The starting design was a 64-residue minibinder against a DUF6292 domain-containing protein from Amycolatopsis. It sat with its second strand paired to an exposed target strand and its helix lying across the adjoining surface. None of these binders was made or assayed, so every structure and outcome is a computed prediction.

Target sequence: MPSVLDTHLDQELALTRGLRGYVSEVATAIGSGGEACTFDFDAPVSAYVALDWRLPAHPGRDVALLWDEAHGWSAAIETHSGEDLIVIAYRGGRPVADPRAVVRFVADVRAGLGSPVPPEPARLTRDELTALLAPYRRPDAR

Starting design: RRRPYVTVWYELPLLDPNGRPVVVSVPVVRRRDDDDDDEDDREDFYELALSVARHRLRRRERRR

Structure prediction before any mutation:
């Protein structure tokens, strides 16, 4: 039987690989690269995707796509320092959405659509989140 | 290995197009990097938050 410590390490690695694979697939689908992605695996688990386009309503501001385990995908605009991001739209629904649904969300945001009202926070356990991300896991060596 | 993003709610007391008081709440995600906010960053944040809030009020008016 693996030790309790070994079991926790295996679970953390599965989450990490799953999230990296998932967000990278979304970033690729929206036309960004994996190098645009930043992750935080401490609670709450989150990700950031830098975008290379601007919104007409805020042409002087950088735009980012954000993900976290409670709220799912959202779009935000940055202060000039990049220290604060103001969320302008939430996708809603399930936090681990099909990448094609996220592509549609991004298209809506670019068209000036989307609700700024945060969704009810999901209450996923780490095991549940890891299971939802499992289809997206990537081999470690990459 | 620094800081997760933290989400806070920022409330802006504004006037709607009819001159009535409203409060617009905007969700703000902060990169928590140990750096303190300086006054220029705070002013930039306020300008951006105000721009977002005003844009949302204009969209509400169009729905009439």
């Amino acid at each position: 039987m693996p030790s309790v410590l070994d079991t926790h390490l295996d679970q953390e690695l599965a989450l990490t690989r799953g999230l990296r694979g998932y967000v990278s697939e979304v970033a690729t689908a929206i036309g960004s690269g994996g190098e645009a992605c930043t992750f935080d695996f401490d609670a709450p688990v989150s990700a950031y995707v830098a975008l290379d386009w601007r919104l007409p309503a805020h042409p002087g501001r950088d735009v980012a796509l954000l993900w976290d385990e409670a709220h799912g995908w959202s779009a935000a605009i940055e202060t000039h320092s990049g220290e604060d991001l103001i969320v302008i739209a939430y996708r809603g629904g399930r936090p681990v959405a099909d990448p094609r649904a996220v592509v549609r969300f991004v298209a809506d945001v670019r068209a000036g659509l989307g609700s700024p009202v945060p969704p009810e926070p999901a209450r996923l356990t780490r095991d549940e989140l890891t299971a939802l991300l499992a289809p997206y896991r990537r081999p470690d060596a990459r | 290995r620094r800081r997760p993003y933290v989400t806070v709610w920022y409330e802006l007391p504004l006037l709607d197009p009819n001159g009535r008081p409203v409060v617009v709440s905007v969700p703000v995600v902060r990169r928590r990097d140990d750096d303190d906010d300086d006054e220029d960053d705070r002013e930039d944040f306020y300008e951006l938050a105000l721009s977002v809030a005003r844009h949302r009020l204009r969209r509400r008016e169009r729905r009439r």

Binder P27, V29 and R31 made backbone hydrogen bonds with target V87, L85 and E83, respectively, and binder R30 formed a salt bridge with target D84. On the helix, F45, L48 and V52 covered a largely nonpolar target patch around I77, T79 and I86, while binder D44 engaged target R61 and H80. From the binder's first strand, Y5 reached target Y48 and L85, and W9 reached target P118.

Trial 1 changed R to I at position 2, R to H at position 3 and R to K at position 56, and was far inferior by the score. The two loop arginines had only grazed target D40, and helix residue R56 had rested on target P116. The variant could not be placed reliably, which such modest contacts did not readily explain.

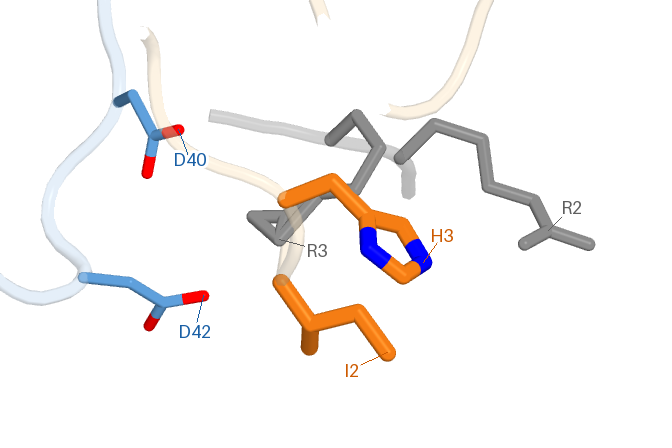
R to I at position 2 and R to H at position 3 near target D40 and D42, with old side chains gray, new ones orange and target residues blue. In every panel, a dashed line is a polar contact in that particular model; only those that persist from model to model count as bonds in the text.

Trial 2 combined R to E at position 3, L to M at position 48 and R to K at position 56. It was inferior by the score, and its binding mode was uncertain. Binder L48 had nestled among target R61, I77, E78, T79 and I86. Flexible methionine may have fitted less well there, or the new glutamate may have been repelled by target D40.

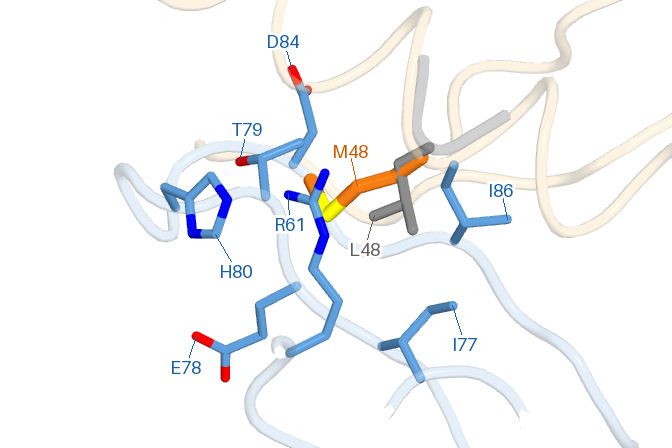
L to M at position 48, laid onto the earlier pose, with target R61, I77, T79 and I86.

In trial 3, Y to E at position 5, P to R at position 27 and L to I at position 48 gave a far inferior score. No dependable pose emerged. Both strands and the helix had been altered together, including the proline lying against target V87 and Y90, so the cause could not be assigned.

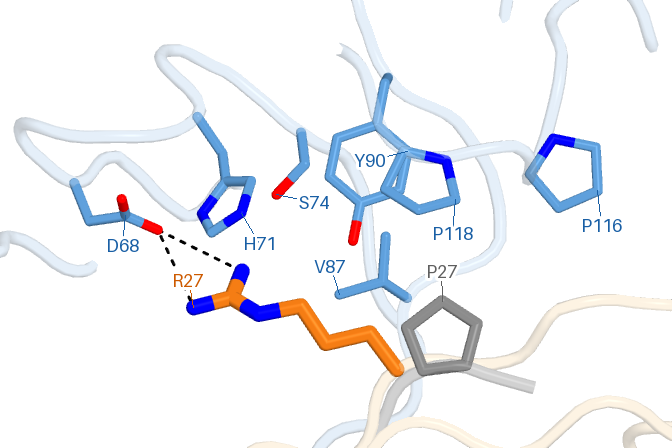
P to R at position 27 near target V87, Y90, P116 and P118.

Trial 4 introduced D to Q at position 41, D to A at position 44 and L to Q at position 48. The result was far inferior by the score, with no settled placement. Removing a like charge near target E83 might have helped, but alanine could not keep the salt bridge to target R61, and glutamine brought a polar amide to the nonpolar patch.

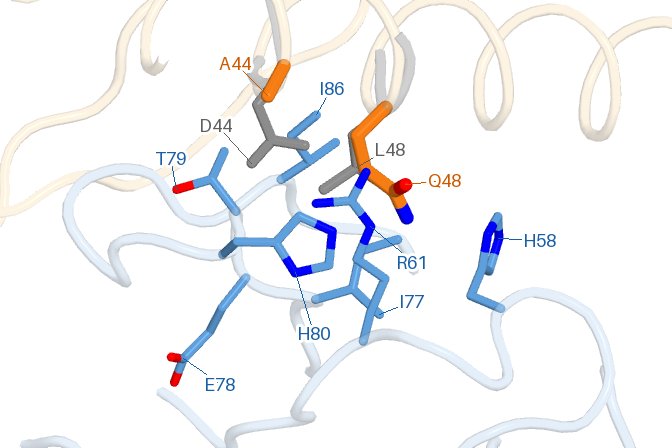
D to A at position 44 and L to Q at position 48, laid onto the earlier pose, with target R61, I77, H80 and I86.

With R to Y at position 30, L to H at position 48 and S to N at position 51, trial 5 was inferior by the score. Its pose was unreliable. Tyrosine lacked the charge that had paired with target D84, and histidine was probably too polar beside target I77 and I86. Binder S51 had merely brushed target H58.

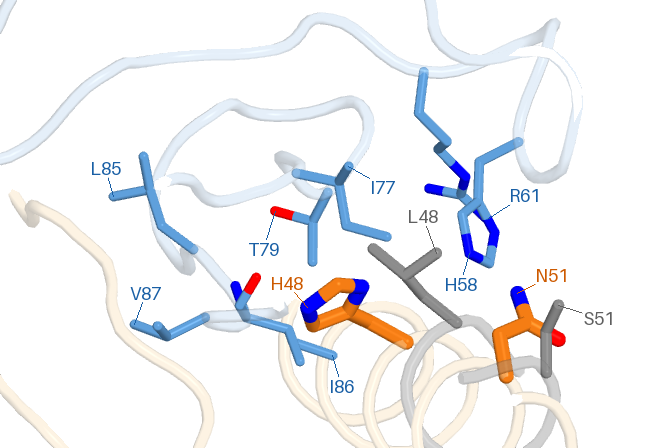
L to H at position 48 and S to N at position 51, laid onto the earlier pose, with target H58, R61, I77 and I86.

Trial 6 made V to N at position 28, R to M at position 31 and D to E at position 37, and scored as far inferior. No clear complex was predicted. Binder V28 had lain against target D84, R31 had bonded to the backbone of target E83, and D37 had no stable contact. Asparagine favors strands less than valine and may have loosened the pairing.

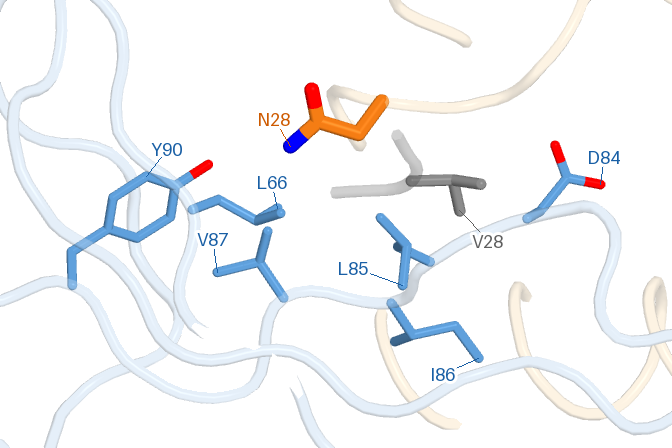
V to N at position 28 beside target D84, L85 and I86.

Trial 7, D to F at position 44 with F to K at position 45, was far inferior by the score. The binder had no convincing placement. The mutations plausibly mismatched both sites, removing the acid that met target R61 and H80 and putting a charge where a ring had covered target T79, D84 and I86.

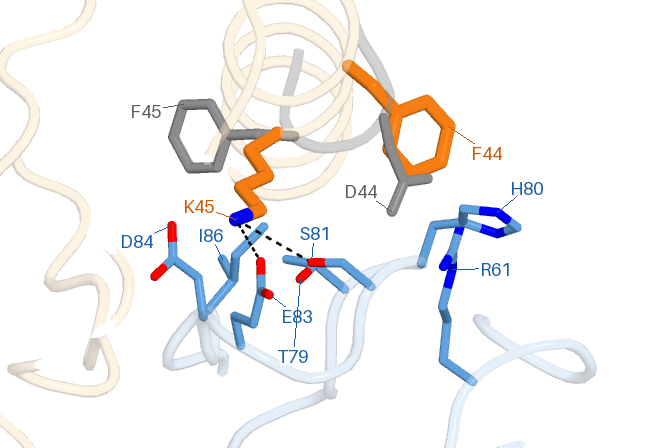
D to F at position 44 and F to K at position 45, with target R61, T79, H80, D84 and I86.

Trial 8 paired P to G at position 4 with P to E at position 27 and was level with the running best by the score. Glycine skimmed target D40 as proline had. Binder E27 kept the backbone bond to target V87 and the packing against V87 and Y90, adding a hydrogen bond to Y90. The pairing thus did not require proline, but the starting design was retained.

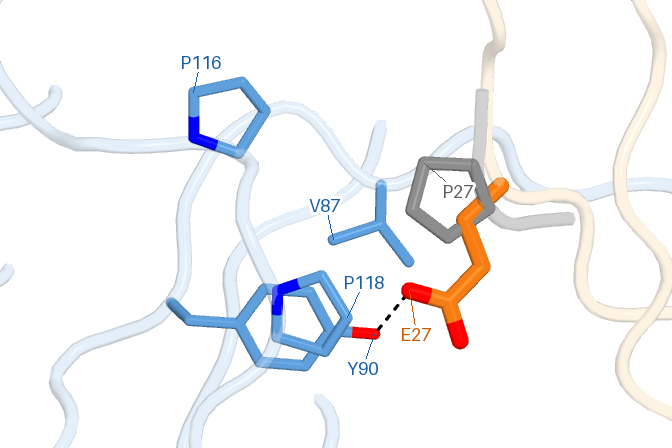
P to E at position 27 beside target V87 and Y90.

Trial 9 tested P to V at position 27, L to Y at position 48 and H to F at position 55. Its score was far inferior, and its pose was doubtful. Tyrosine may have been too bulky for the leucine's site, although the changes beside target V87 and A57 could also have contributed.

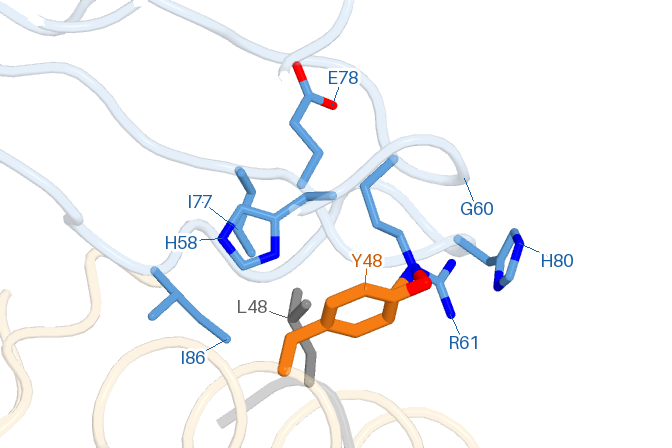
L to Y at position 48 near target R61, I77, E78 and I86.

In trial 10, R to L at position 1, R to Y at position 31 and L to K at position 48 proved far inferior by the score. Again no pose was trustworthy. Binder R1 had been peripheral, and R31 had bonded through its backbone. Lysine was the likelier problem, since its charge would sit near target R61 and the nonpolar I77 and I86.

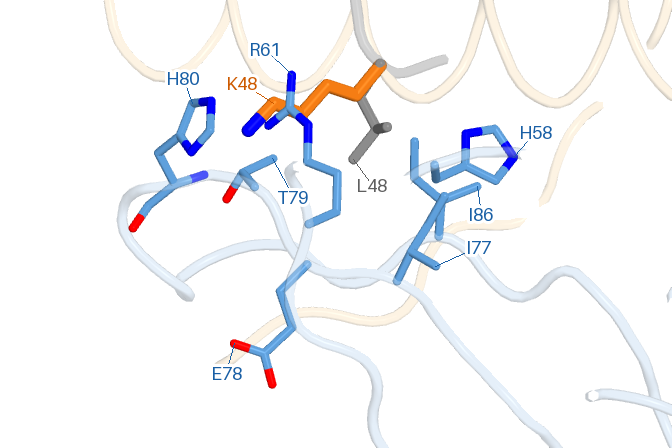
L to K at position 48, laid onto the earlier pose, with target R61, I77 and I86.

Trial 11 brought Y to S at position 5, D to A at position 34 and D to T at position 36, and was superior by the score. Serine gave up the packing on target Y48 and L85, only skirting target P44 and S46, while binder R31 gained contact with L85. The loop residues made little or no contact, but shedding two acids may have eased repulsion from this acidic target edge. All three mutations passed into the new running best.

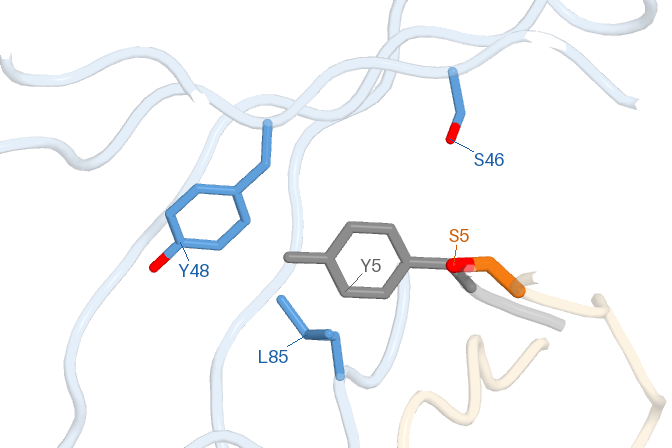
Y to S at position 5, with target S46, Y48 and L85.

Trial 12 applied D to G at position 41, L to A at position 48 and R to N at position 59. The score was essentially unchanged, and the mutations were not kept. Alanine touched only target R61, and asparagine lost the hydrogen bond to the backbone of target G112. Possibly in compensation, the like charge near target E83 disappeared and binder D44 gained hydrogen bonds to target R61 and H80. Leucine was therefore dispensable in this combination.

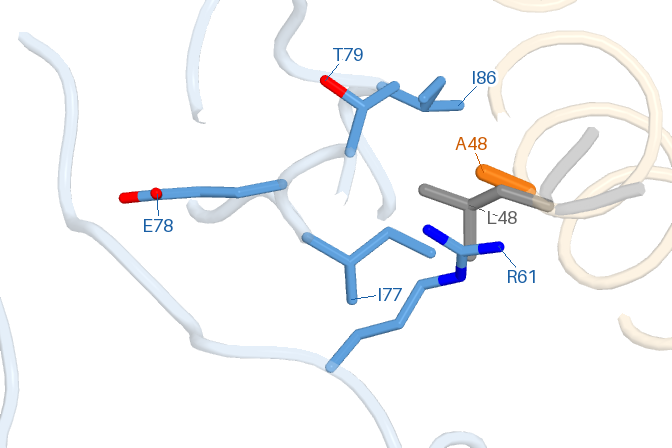
L to A at position 48, with target R61, I77, T79 and I86.

Trial 13 comprised P to M at position 27, T back to D at position 36 and D to R at position 41. It was far superior by the score and became the running best. Where aspartate had faced a like charge, binder R41 lay against target E83 and formed a salt bridge with D84. Methionine kept the backbone bond and packing with target V87, though not the contacts with Y90 and P118, and binder D36 made no lasting contact. Binder R56 also gained a bond to the backbone of target V87. The charge reversal was the most plausible source of the gain, but it was not tested alone.

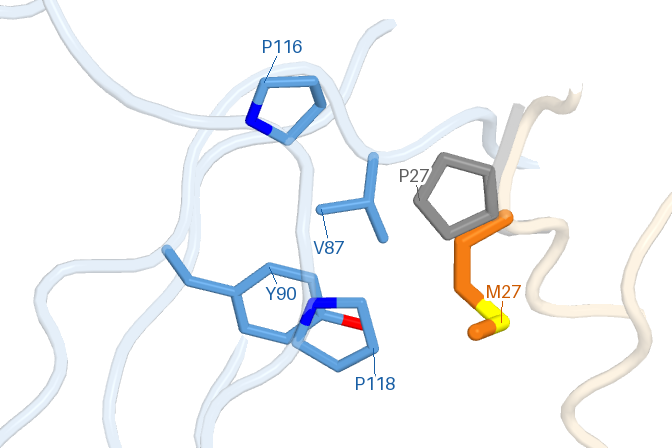
P to M at position 27, with target V87, Y90, P116 and P118.

Trial 14, with R to N at position 41, L to Y at position 48 and S to A at position 51, was far inferior by the score. It yielded no reliable pose. The new side chains could supply neither the salt bridge to target D84 nor the serine's hydrogen bond to target H58, and tyrosine may again have crowded its site.

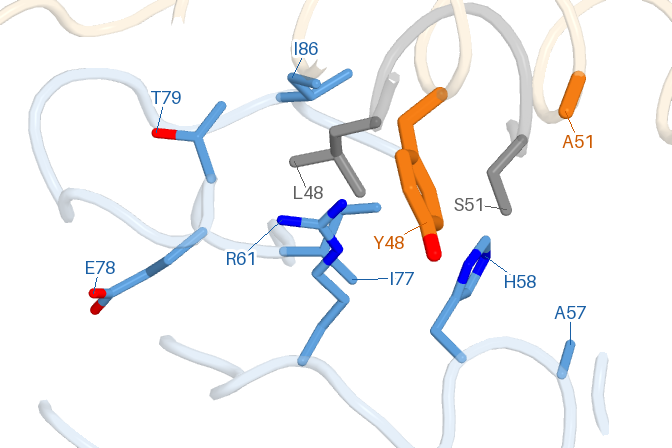
L to Y at position 48 and S to A at position 51, with target H58, R61, I77 and I86.

In trial 15, R to P at position 3, V to L at position 29 and S to A at position 51 left the score about the same. Position 3 stayed clear of the target. Leucine kept the backbone bond to target L85 and packed on it instead of L66. The hydrogen bond to target H58 was lost, while binder E47 gained a salt bridge with target R61. These exchanges apparently balanced, and none was adopted.

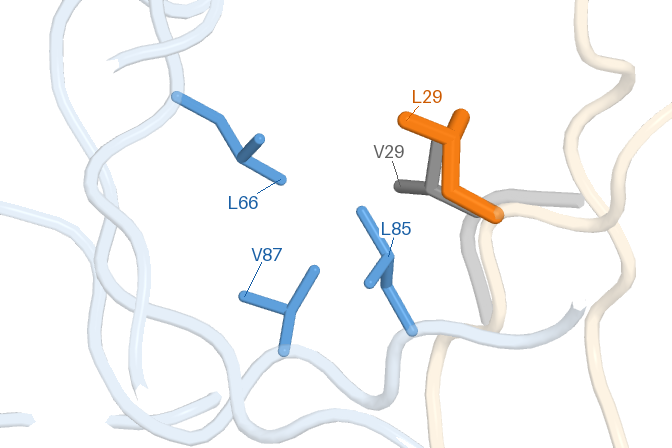
V to L at position 29, with target L66, L85 and V87.

Trial 16 made R to Y at position 31 and E to Y at position 47, and came out inferior by the score. Binder Y31 preserved the contacts with target E83 and added packing on L85, while Y47 hardly reached target R61, like the glutamate before it. The contacts did not explain the decline, though both mutations removed a charge near an opposite one on the target.

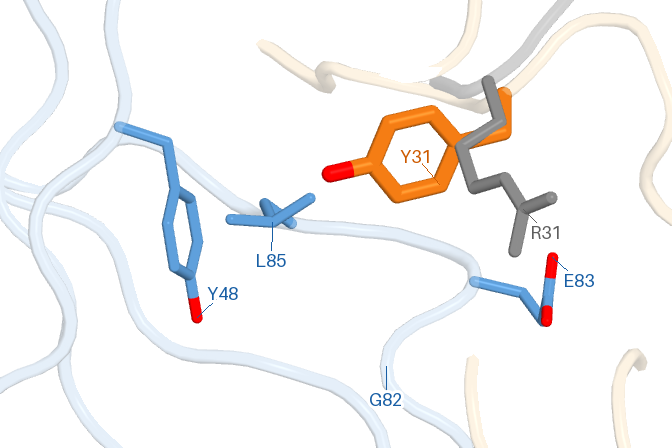
R to Y at position 31, with target Y48, E83 and L85.

Trial 17 combined D to R at position 35, F to L at position 45 and R to G at position 59, for an inferior score. The new loop arginine found no steady partner. Leucine still met target T79, D84 and I86, perhaps covering them less fully. Glycine lost the bond to target G112 and may have weakened the helix, and binder R30 no longer packed against target D84.

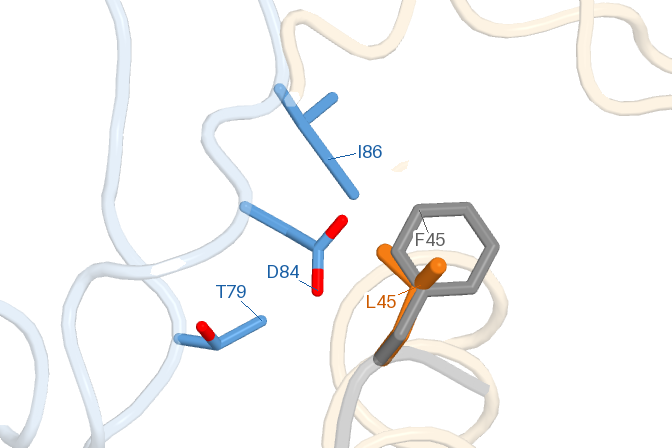
F to L at position 45, with target T79, D84 and I86.

Trial 18 joined V to L at position 29 with H to D at position 55 and roughly tied by the score. Leucine again traded target L66 for L85, and aspartate largely withdrew from target A57. Small gains elsewhere, including a salt bridge from binder E47 to target R61, may have offset this. The running best stood.

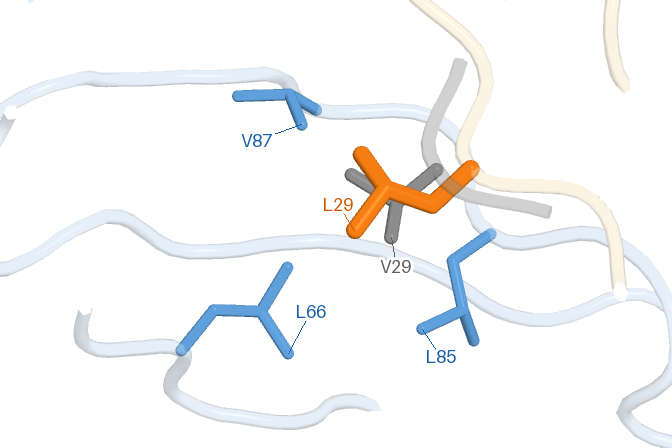
V to L at position 29 beside target L66, L85 and V87.

Trial 19 changed R to P at position 3 and V to L at position 26. It was superior by the score, and both mutations were kept. Proline made no steady contact, leucine lay on target I86 as valine had, and binder V52 lost touch with target I77. Fuller coverage of I86 was a possible reason, since the same proline had brought no gain in the trial 15 combination, but no new contact confirmed it.

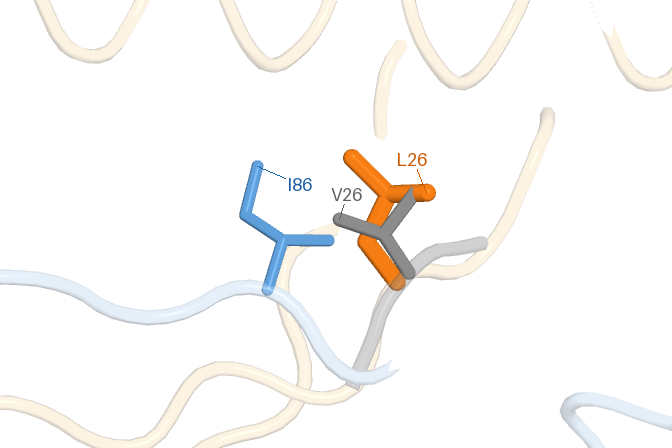
V to L at position 26 beside target I86.

The trial 19 design was the best overall, far superior to the start by the score and with a confidently predicted interface. It differed from the start by P3, S5, L26, M27, A34 and R41.

Final design: RRPPSVTVWYELPLLDPNGRPVVVSLMVVRRRDADDDDEDRREDFYELALSVARHRLRRRERRR

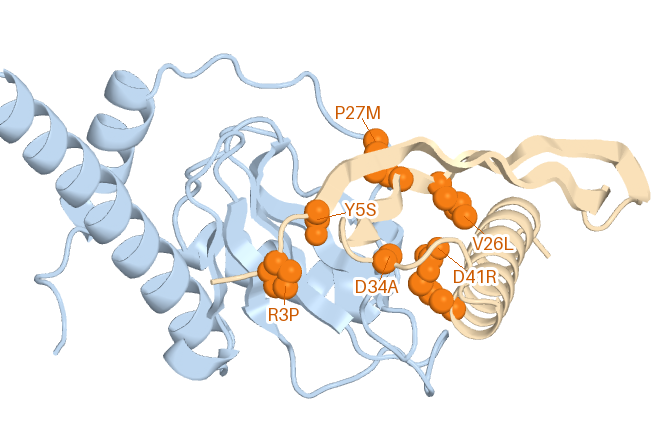
The final complex, with the target pale blue, the binder pale orange and side chains that differ from the start as orange spheres.

For this target, the predictions favored a binder strand whose positions 27, 29 and 31 pair with the backbone of target V87, L85 and E83. That pairing survived several side chains: proline, glutamate or methionine at 27, and valine or leucine at 29. Around target I86 they favored nonpolar binder residues, namely L26, F45, L48 and V52. They also favored complementary charges, with binder R30 and R41 at the acidic target E83 and D84, and binder D44 at target R61 and H80. The binder's contacts from Y5, S51 and H55 could be given up in some combinations.

The predictions disfavored designs with polar, charged or aromatic residues at binder position 48. Even methionine and isoleucine there appeared only in inferior designs, and alanine was the one replacement tolerated. Designs that replaced binder V28, D44 or F45, or removed the arginines near the target's acidic edge, also scored lower. Because every trial carried several mutations, these preferences remained inferences from combinations.